A nanobody against an LprI family protein

The site on this target, a lysozyme inhibitor LprI family protein from Pleomorphomonadaceae, posed a problem of grip. It was mostly helical and rich in alanine, with a few larger hydrophobic side chains, a lysine and an arginine. Alanine offers little surface to hold and no side-chain hydrogen bonds, so a binder had to fit closely and find polar partners where it could. All structures and effects on binding described here were computational judgments from a modelled interface, not measurements.

Target sequence: MTVCRRVVFSVLALTMATLSPAAGRAADPSFDCDRPKGEIETLICGDDELAALDVELAKAFAGALARSAANNVQDLRSSQDDWVKARNACRQADDKRGCAIDAYRKRLGEI

Starting nanobody (VHH): QVQLQESGGGLVQPGGSLRLSCAASGTGSLSNVVGWYRQAPGKERELVASILRSGITNYAESVEGRFTISRDNVKNTLYLQMNSLKPEDTAMYYCRDIYYGSWGQGTQVTVSS

Structure prediction before any mutation:
């Protein structure tokens, strides 16, 4: 019993984690993590690799929009909305994290 | 849809600074993706910087380290702080709601050599 509490205190020596920059982690995701919309957004908010992939994708998508002619942005928005739905369907997967990582990496190759 | 009005352009000496503002009004607010473009005489309009509602930014290589894009989501205003200005920065600067594709009318920036 007390040995487990000492292990918790050793984890509480995460005072080294309090040395993190005042801005927190460098790559917050592109959506509001105070109000995640479902299980997959919650997963992304708690995972540094997924959050970094989300930032990378958000930058790539903004770049695609920025390069588009004024009348073509609607198709890009619609395809992105469809992709978000497909990513969120990863809640059905046995390995939700792996599913989400794969979804981000595949999408980055497409846009 | 949102109506965009730029301000803050003018004449400045090389090495000087300007801050551009873009106010959003009408029936909507600034979208998720907004940014600044510029067009010099005889050149194509180019992206200068973009910013997401979350604060994620992107900059053209030619301005990185000198320009800072920001947004105030309460005031519905987009900003471009332009430091260390060069004659090559002379252009008409346009605010764009990138997510919807709408443009402001532009504000002239002239850096005298």
């Amino acid at each position: 019993m007390t040995v487990c509490r000492r292990v918790v205190f050793s984890v509480l020596a995460l005072t080294m984690a309090t040395l993190s920059p005042a801005a927190g982690r460098a790559a917050d995701p592109s959506f509001d993590c105070d109000r995640p919309k479902g299980e997959i957004e919650t997963l992304i908010c708690g995972d540094d690799e997924l959050a970094a992939l989300d930032v990378e994708l958000a930058k790539a998508f903004a770049g695609a929009l920025a390069r588009s002619a004024a009348n073509n942005v609607q198709d890009l928005r619609s395809s992105q909305d469809d992709w978000v739905k497909a990513r969120n369907a990863c809640r059905q997967a046995d390995d939700k994290r792996g599913c989400a990582i794969d979804a981000y990496r595949k999408r980055l190759g497409e846009i | 849809q949102v109506q965009l009005q730029e301000s803050g352009g003018g004449l400045v000496q090389p090495g000087g600074s300007l801050r551009l503002s873009c106010a959003a009004s009408g029936t909507g607010s600034l979208s998720n993706v907004v940014g600044w473009y510029r067009q010099a005489p005889g050149k194509e309009r180019e992206l200068v910087a973009s910013i997401l509602r979350s604060g994620i930014t992107n900059y053209a290589e030619s301005v990185e380290g000198r320009f800072t894009i920001s947004r105030d989501n309460v005031k519905n205003t987009l900003y471009l702080q332009m430091n260390s200005l060069k004659p090559e920065d002379t252009a008409m600067y346009y605010c764009r709601d990138i997510y919807y594709g709408s443009w402001g009318q532009g504000t002239q920036v002239t850096v005298s050599s």

Residues were numbered sequentially along each chain, not by an antibody scheme. In the starting model, the binder's V33 (CDR1) and framework residues Y37 and L47 covered target A62 and A66, with Y37 also hydrogen bonding to the A66 backbone. In CDR2, L52 met target A58, S54 met S30, and I56 lay against S30, V55 and K59. CDR3 reached target L65, A66, S68 and R77.

Each trial made one or more swaps in the template, the best design so far, and was compared with it. Swaps always refer to binder residues.

Trial 1. R96->F, in CDR3, was predicted to be damaging. The arginine had hydrogen bonded to the target backbone at A66 and S68, and the variant could not be placed on the target with confidence. Phenylalanine has no side-chain donor, so losing those bonds was a likely cause.

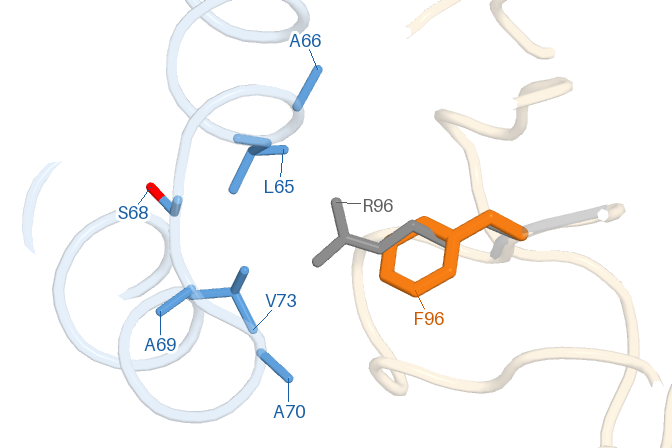
R96->F laid onto the template's pose near target A66, S68 and A69, with the old side chain gray, the new one orange and target residues blue. Only one of the repeated predictions is pictured each time, with dashes for its possible hydrogen bonds; some don't hold up in repeat predictions, and the text doesn't count them.

Trial 2. Predicted binding was weaker with V33->I in CDR1. Valine had rested against target A62, whereas the isoleucine variant had no reliable binding mode. The swap added only one carbon, which suggested little spare room against the helix.

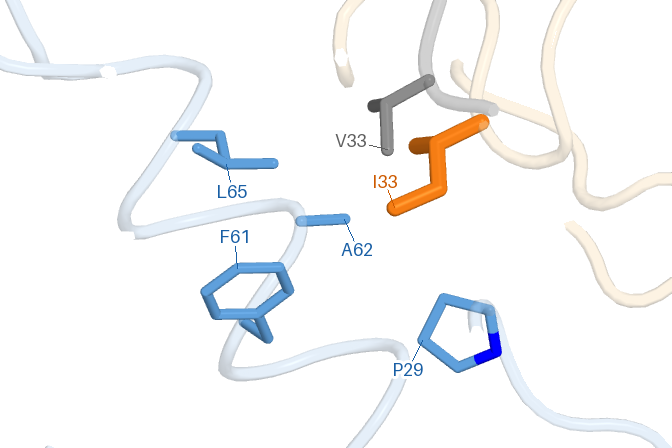
V33->I beside target F61, A62 and L65.

Trial 3. R96->W was predicted to be damaging, and the complex became uncertain. Tryptophan has one NH donor, but it is fixed in a bulky ring that probably could not reproduce arginine's bonds to the backbone of target A66 and S68.

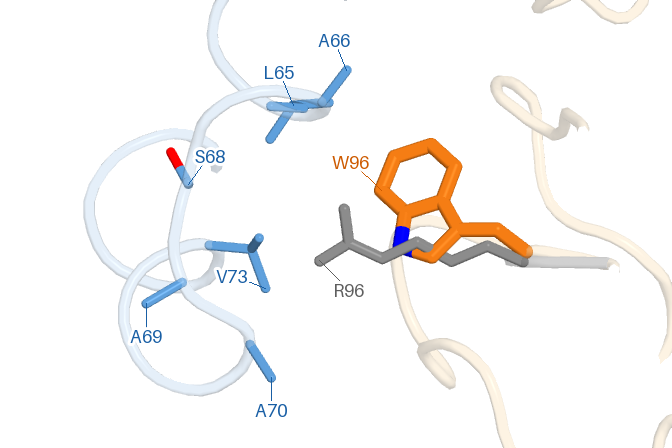
R96->W superimposed on the template's pose, with target L65, A66 and S68.

Trial 4. With R96->N, predicted binding was weaker. No dependable arrangement emerged, although asparagine can donate hydrogen bonds. Its amide may have been too short to reach the target backbone that arginine had engaged.

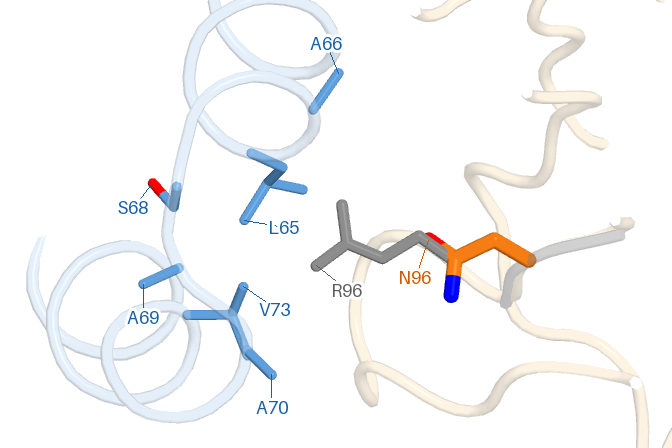
R96->N placed in the template's pose near target A66, S68 and A70.

Trial 5. Y99->T and G101->L, both in CDR3, were together predicted to be damaging. Y99 had lain against target R77 and bonded to it through its own backbone, while G101 only grazed target A70 and V73. The model could not settle on a placement for the variant. Removing the ring or crowding the glycine's position could each have been responsible.

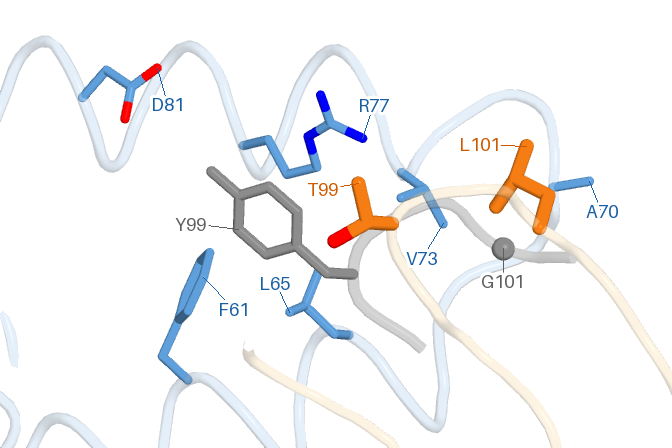
Y99->T and G101->L with target L65, A70, V73 and R77.

Trial 6. Y100->Q, in CDR3, was predicted to be tolerated, with about the same result as the template, which was kept. Tyrosine had pressed against target R77, and glutamine only brushed it. That ring contact therefore seemed to contribute little.

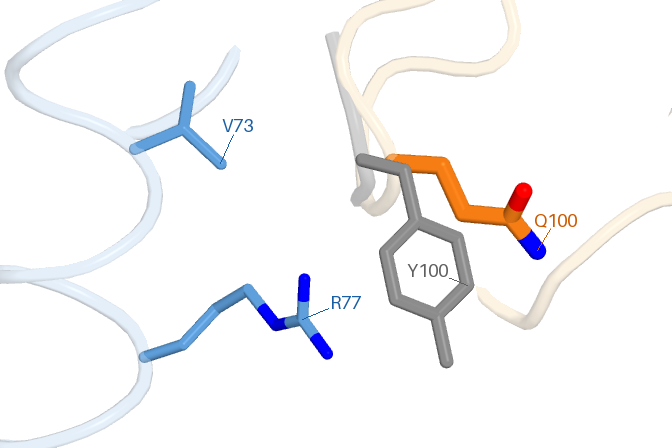
Y100->Q next to target V73 and R77.

Trial 7. Y99->F gave weaker predicted binding. Only a hydroxyl was removed, yet the variant lacked a trustworthy pose. Tyrosine's hydrogen bond to target R77 had come from its backbone, so the contacts did not explain the loss.

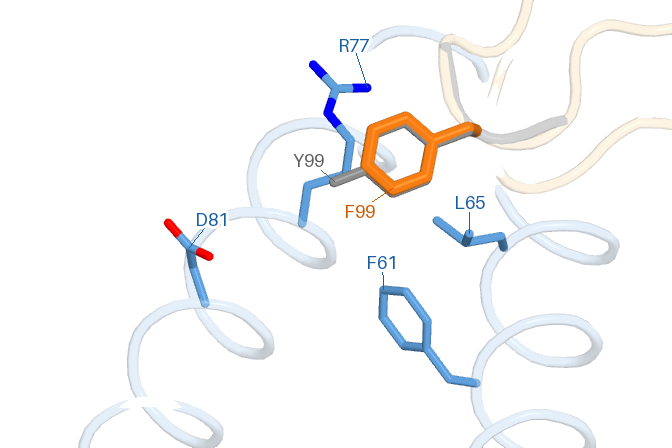
Y99->F among target F61, L65, R77 and D81.

Trial 8. The pairing of L52->V in CDR2 with Y99->L was predicted to be damaging. L52 had contacted target A58 and Y99 had contacted R77, but the variant's position was left unresolved. Both swaps shortened a side chain and may have loosened the fit, though their effects could not be separated.

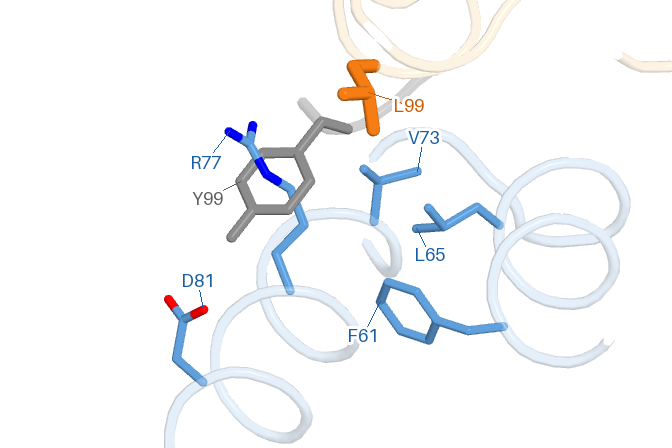
Y99->L near target F61, L65, V73 and R77.

Trial 9. R96->K was predicted to be damaging. Lysine kept the positive charge but yielded no convincing complex. Charge alone was apparently not enough: arginine's flat guanidinium group spreads its donors over several nitrogens, which may have let it bridge target A66 and S68.

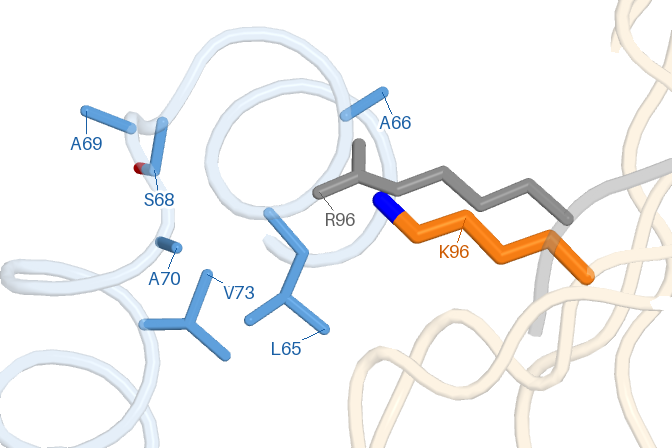
R96->K beside target A66, S68 and A69.

Trial 10. Predicted binding fell when Y100->D was combined with G101->P. The template's contact with target R77 and light touch on A70 and V73 gave way to an ill-defined complex. Aspartate could in principle pair with R77, while proline restricts a backbone that glycine leaves flexible, but neither effect was isolated.

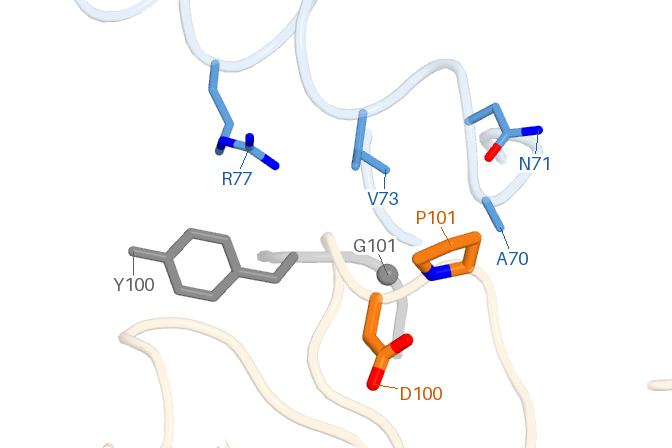
Y100->D and G101->P overlaid on the template's pose, with target A70, V73 and R77.

Trial 11. V33->Y was predicted to be damaging. With a large ring replacing the valine that had sat on target A62, the binder had no clear placement. Like the isoleucine result, this pointed to a space suited to a small side chain.

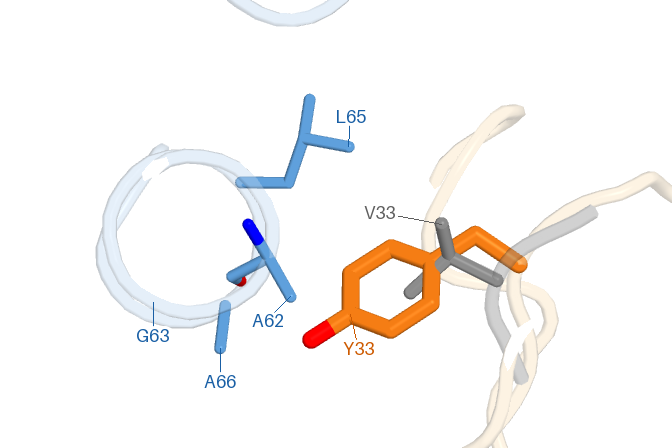
V33->Y near target A62, G63 and A66.

Trial 12. R96->Y with G101->V led to weaker predicted binding and an unreliable model of the complex. The arginine that had bonded to target A66 and S68 was gone, and a branched side chain replaced the glycine near A70 and V73. Earlier single swaps suggested that losing R96 could have been sufficient.

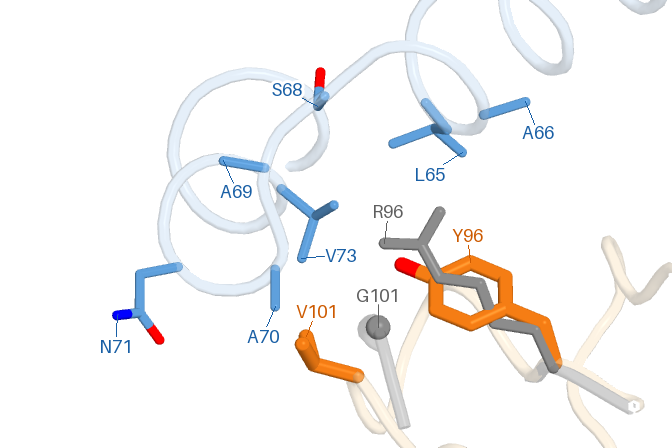
R96->Y and G101->V laid onto the template's pose near target A66, S68, A70 and V73.

Trial 13. S54->T in CDR2 and R96->Q were jointly predicted to be damaging. S54 had touched target S30, and the variant's contacts could not be assigned with confidence. Glutamine is neutral and shorter than arginine, so it plausibly missed the backbone bonds, but the threonine's share was unknown.

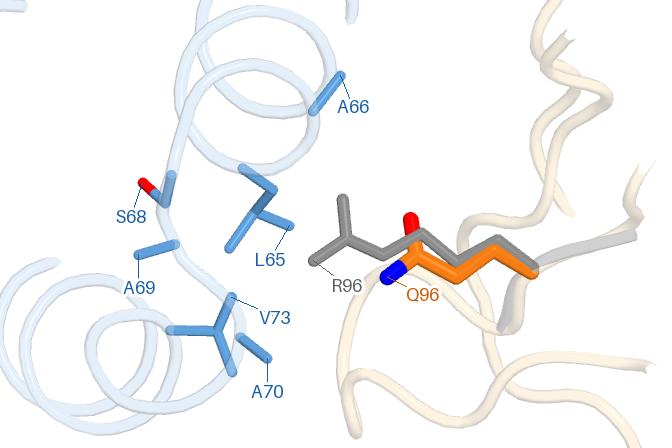
R96->Q superimposed on the template's pose beside target L65, A66 and S68.

Trial 14. Predicted binding was weaker for V33->I together with Y100->D. These positions had faced target A62 and R77, respectively, and no credible pose was found. V33->I had done the same alone, so the trial showed only that aspartate did not rescue it.

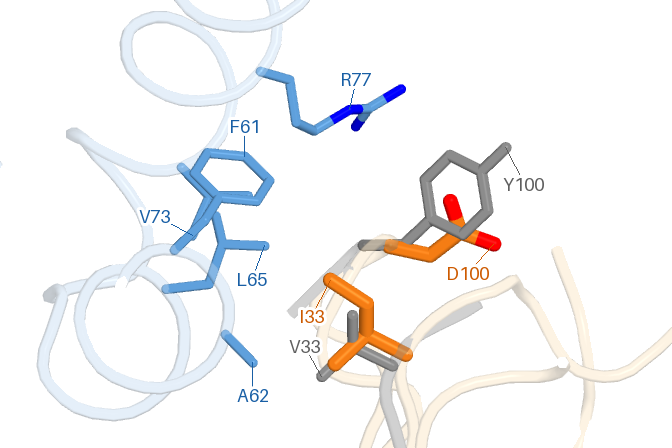
V33->I and Y100->D with target A62, L65 and R77.

Trial 15. Y99->W was predicted to be highly advantageous. Tryptophan preserved both the packing and the backbone hydrogen bond with target R77, and added contacts with F61 and L65. Its larger ring system probably reached hydrophobic surface that tyrosine and the smaller replacements could not cover. This variant became the template.

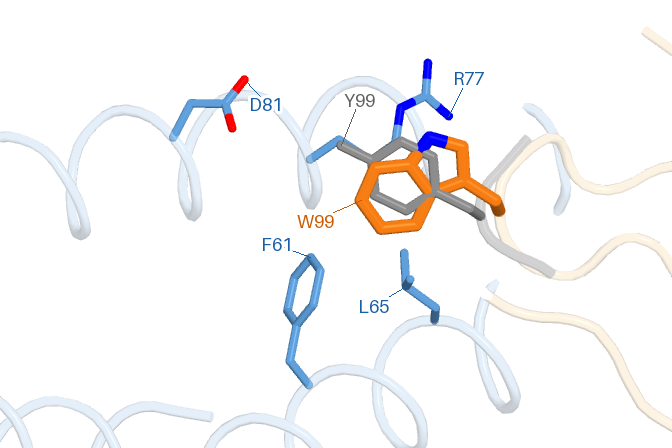
Y99->W among target F61, L65, R77 and D81.

Trial 16. Adding S50->F and R53->N, both in CDR2, made predicted binding much stronger. Serine had made no consistent target contact, but phenylalanine lay across target A62 and G63, and the binder's L52 also gained contact with A62. Position 53 had no stable contact before or after. Alanine and glycine leave a helix surface open to a flat ring, so F50 was the likelier contributor, although neither swap was tested alone. Both were carried into the new template.

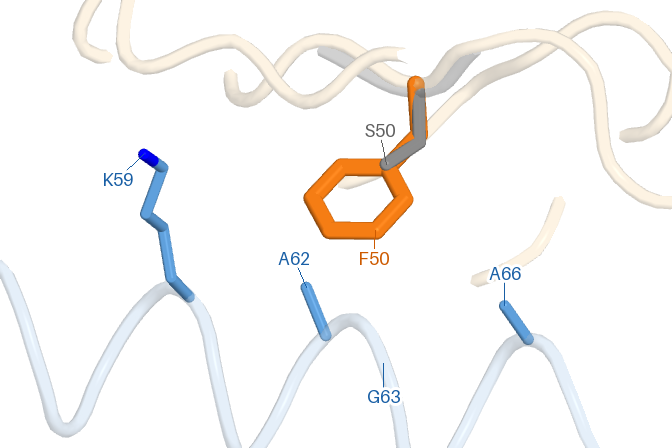
S50->F beside target K59, A62, G63 and A66.

Trial 17. I98->F and Y100->D, in CDR3, were predicted to be damaging as a pair. Phenylalanine contacted target L65 and A66 just as isoleucine had, while aspartate left R77 and merely skimmed V73. In CDR2, F50 lost target G63 and L52 lost A62. The bulkier ring may have shifted the binder, but the aspartate could also have been responsible. The template was retained.

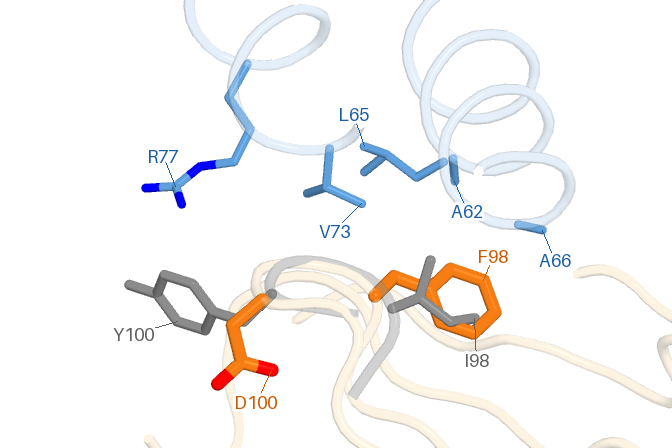
I98->F and Y100->D with target L65, A66, V73 and R77.

The best design was the trial 16 template, carrying S50->F, R53->N and Y99->W. Its predicted binding was much stronger than that of the start, and its interface was modelled with confidence. It kept the original packing and hydrogen bonds, and its N58 also lay against target K59.

Final sequence: QVQLQESGGGLVQPGGSLRLSCAASGTGSLSNVVGWYRQAPGKERELVAFILNSGITNYAESVEGRFTISRDNVKNTLYLQMNSLKPEDTAMYYCRDIWYGSWGQGTQVTVSS

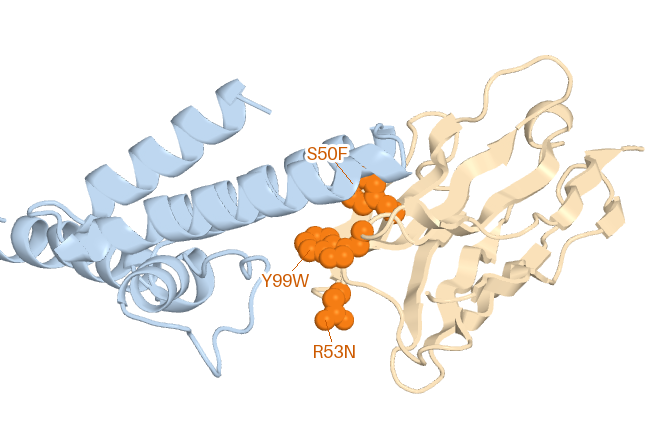
The whole final complex, with the target pale blue, the binder pale orange and side chains that differ from the start shown as orange spheres.

For this target, the predictions favored close cover of the helix around A62, L65 and A66, anchored by hydrogen bonds to its backbone. On the binder, that meant arginine at 96 to reach target A66 and S68, tryptophan at 99 to span F61, L65 and R77, and a compact valine at 33. Phenylalanine at 50, over target A62 and G63, was favored in combination with asparagine at 53. Y37, L47, L52, I56 and I98 supplied further packing, while position 100 tolerated glutamine.

The predictions argued against replacing R96, even with lysine, enlarging V33, or putting a side chain smaller than tyrosine at 99. Aspartate at 100, replacements of G101, and the swaps at 52, 54 and 98 appeared only in combinations with weaker predicted binding, so their individual effects remained uncertain.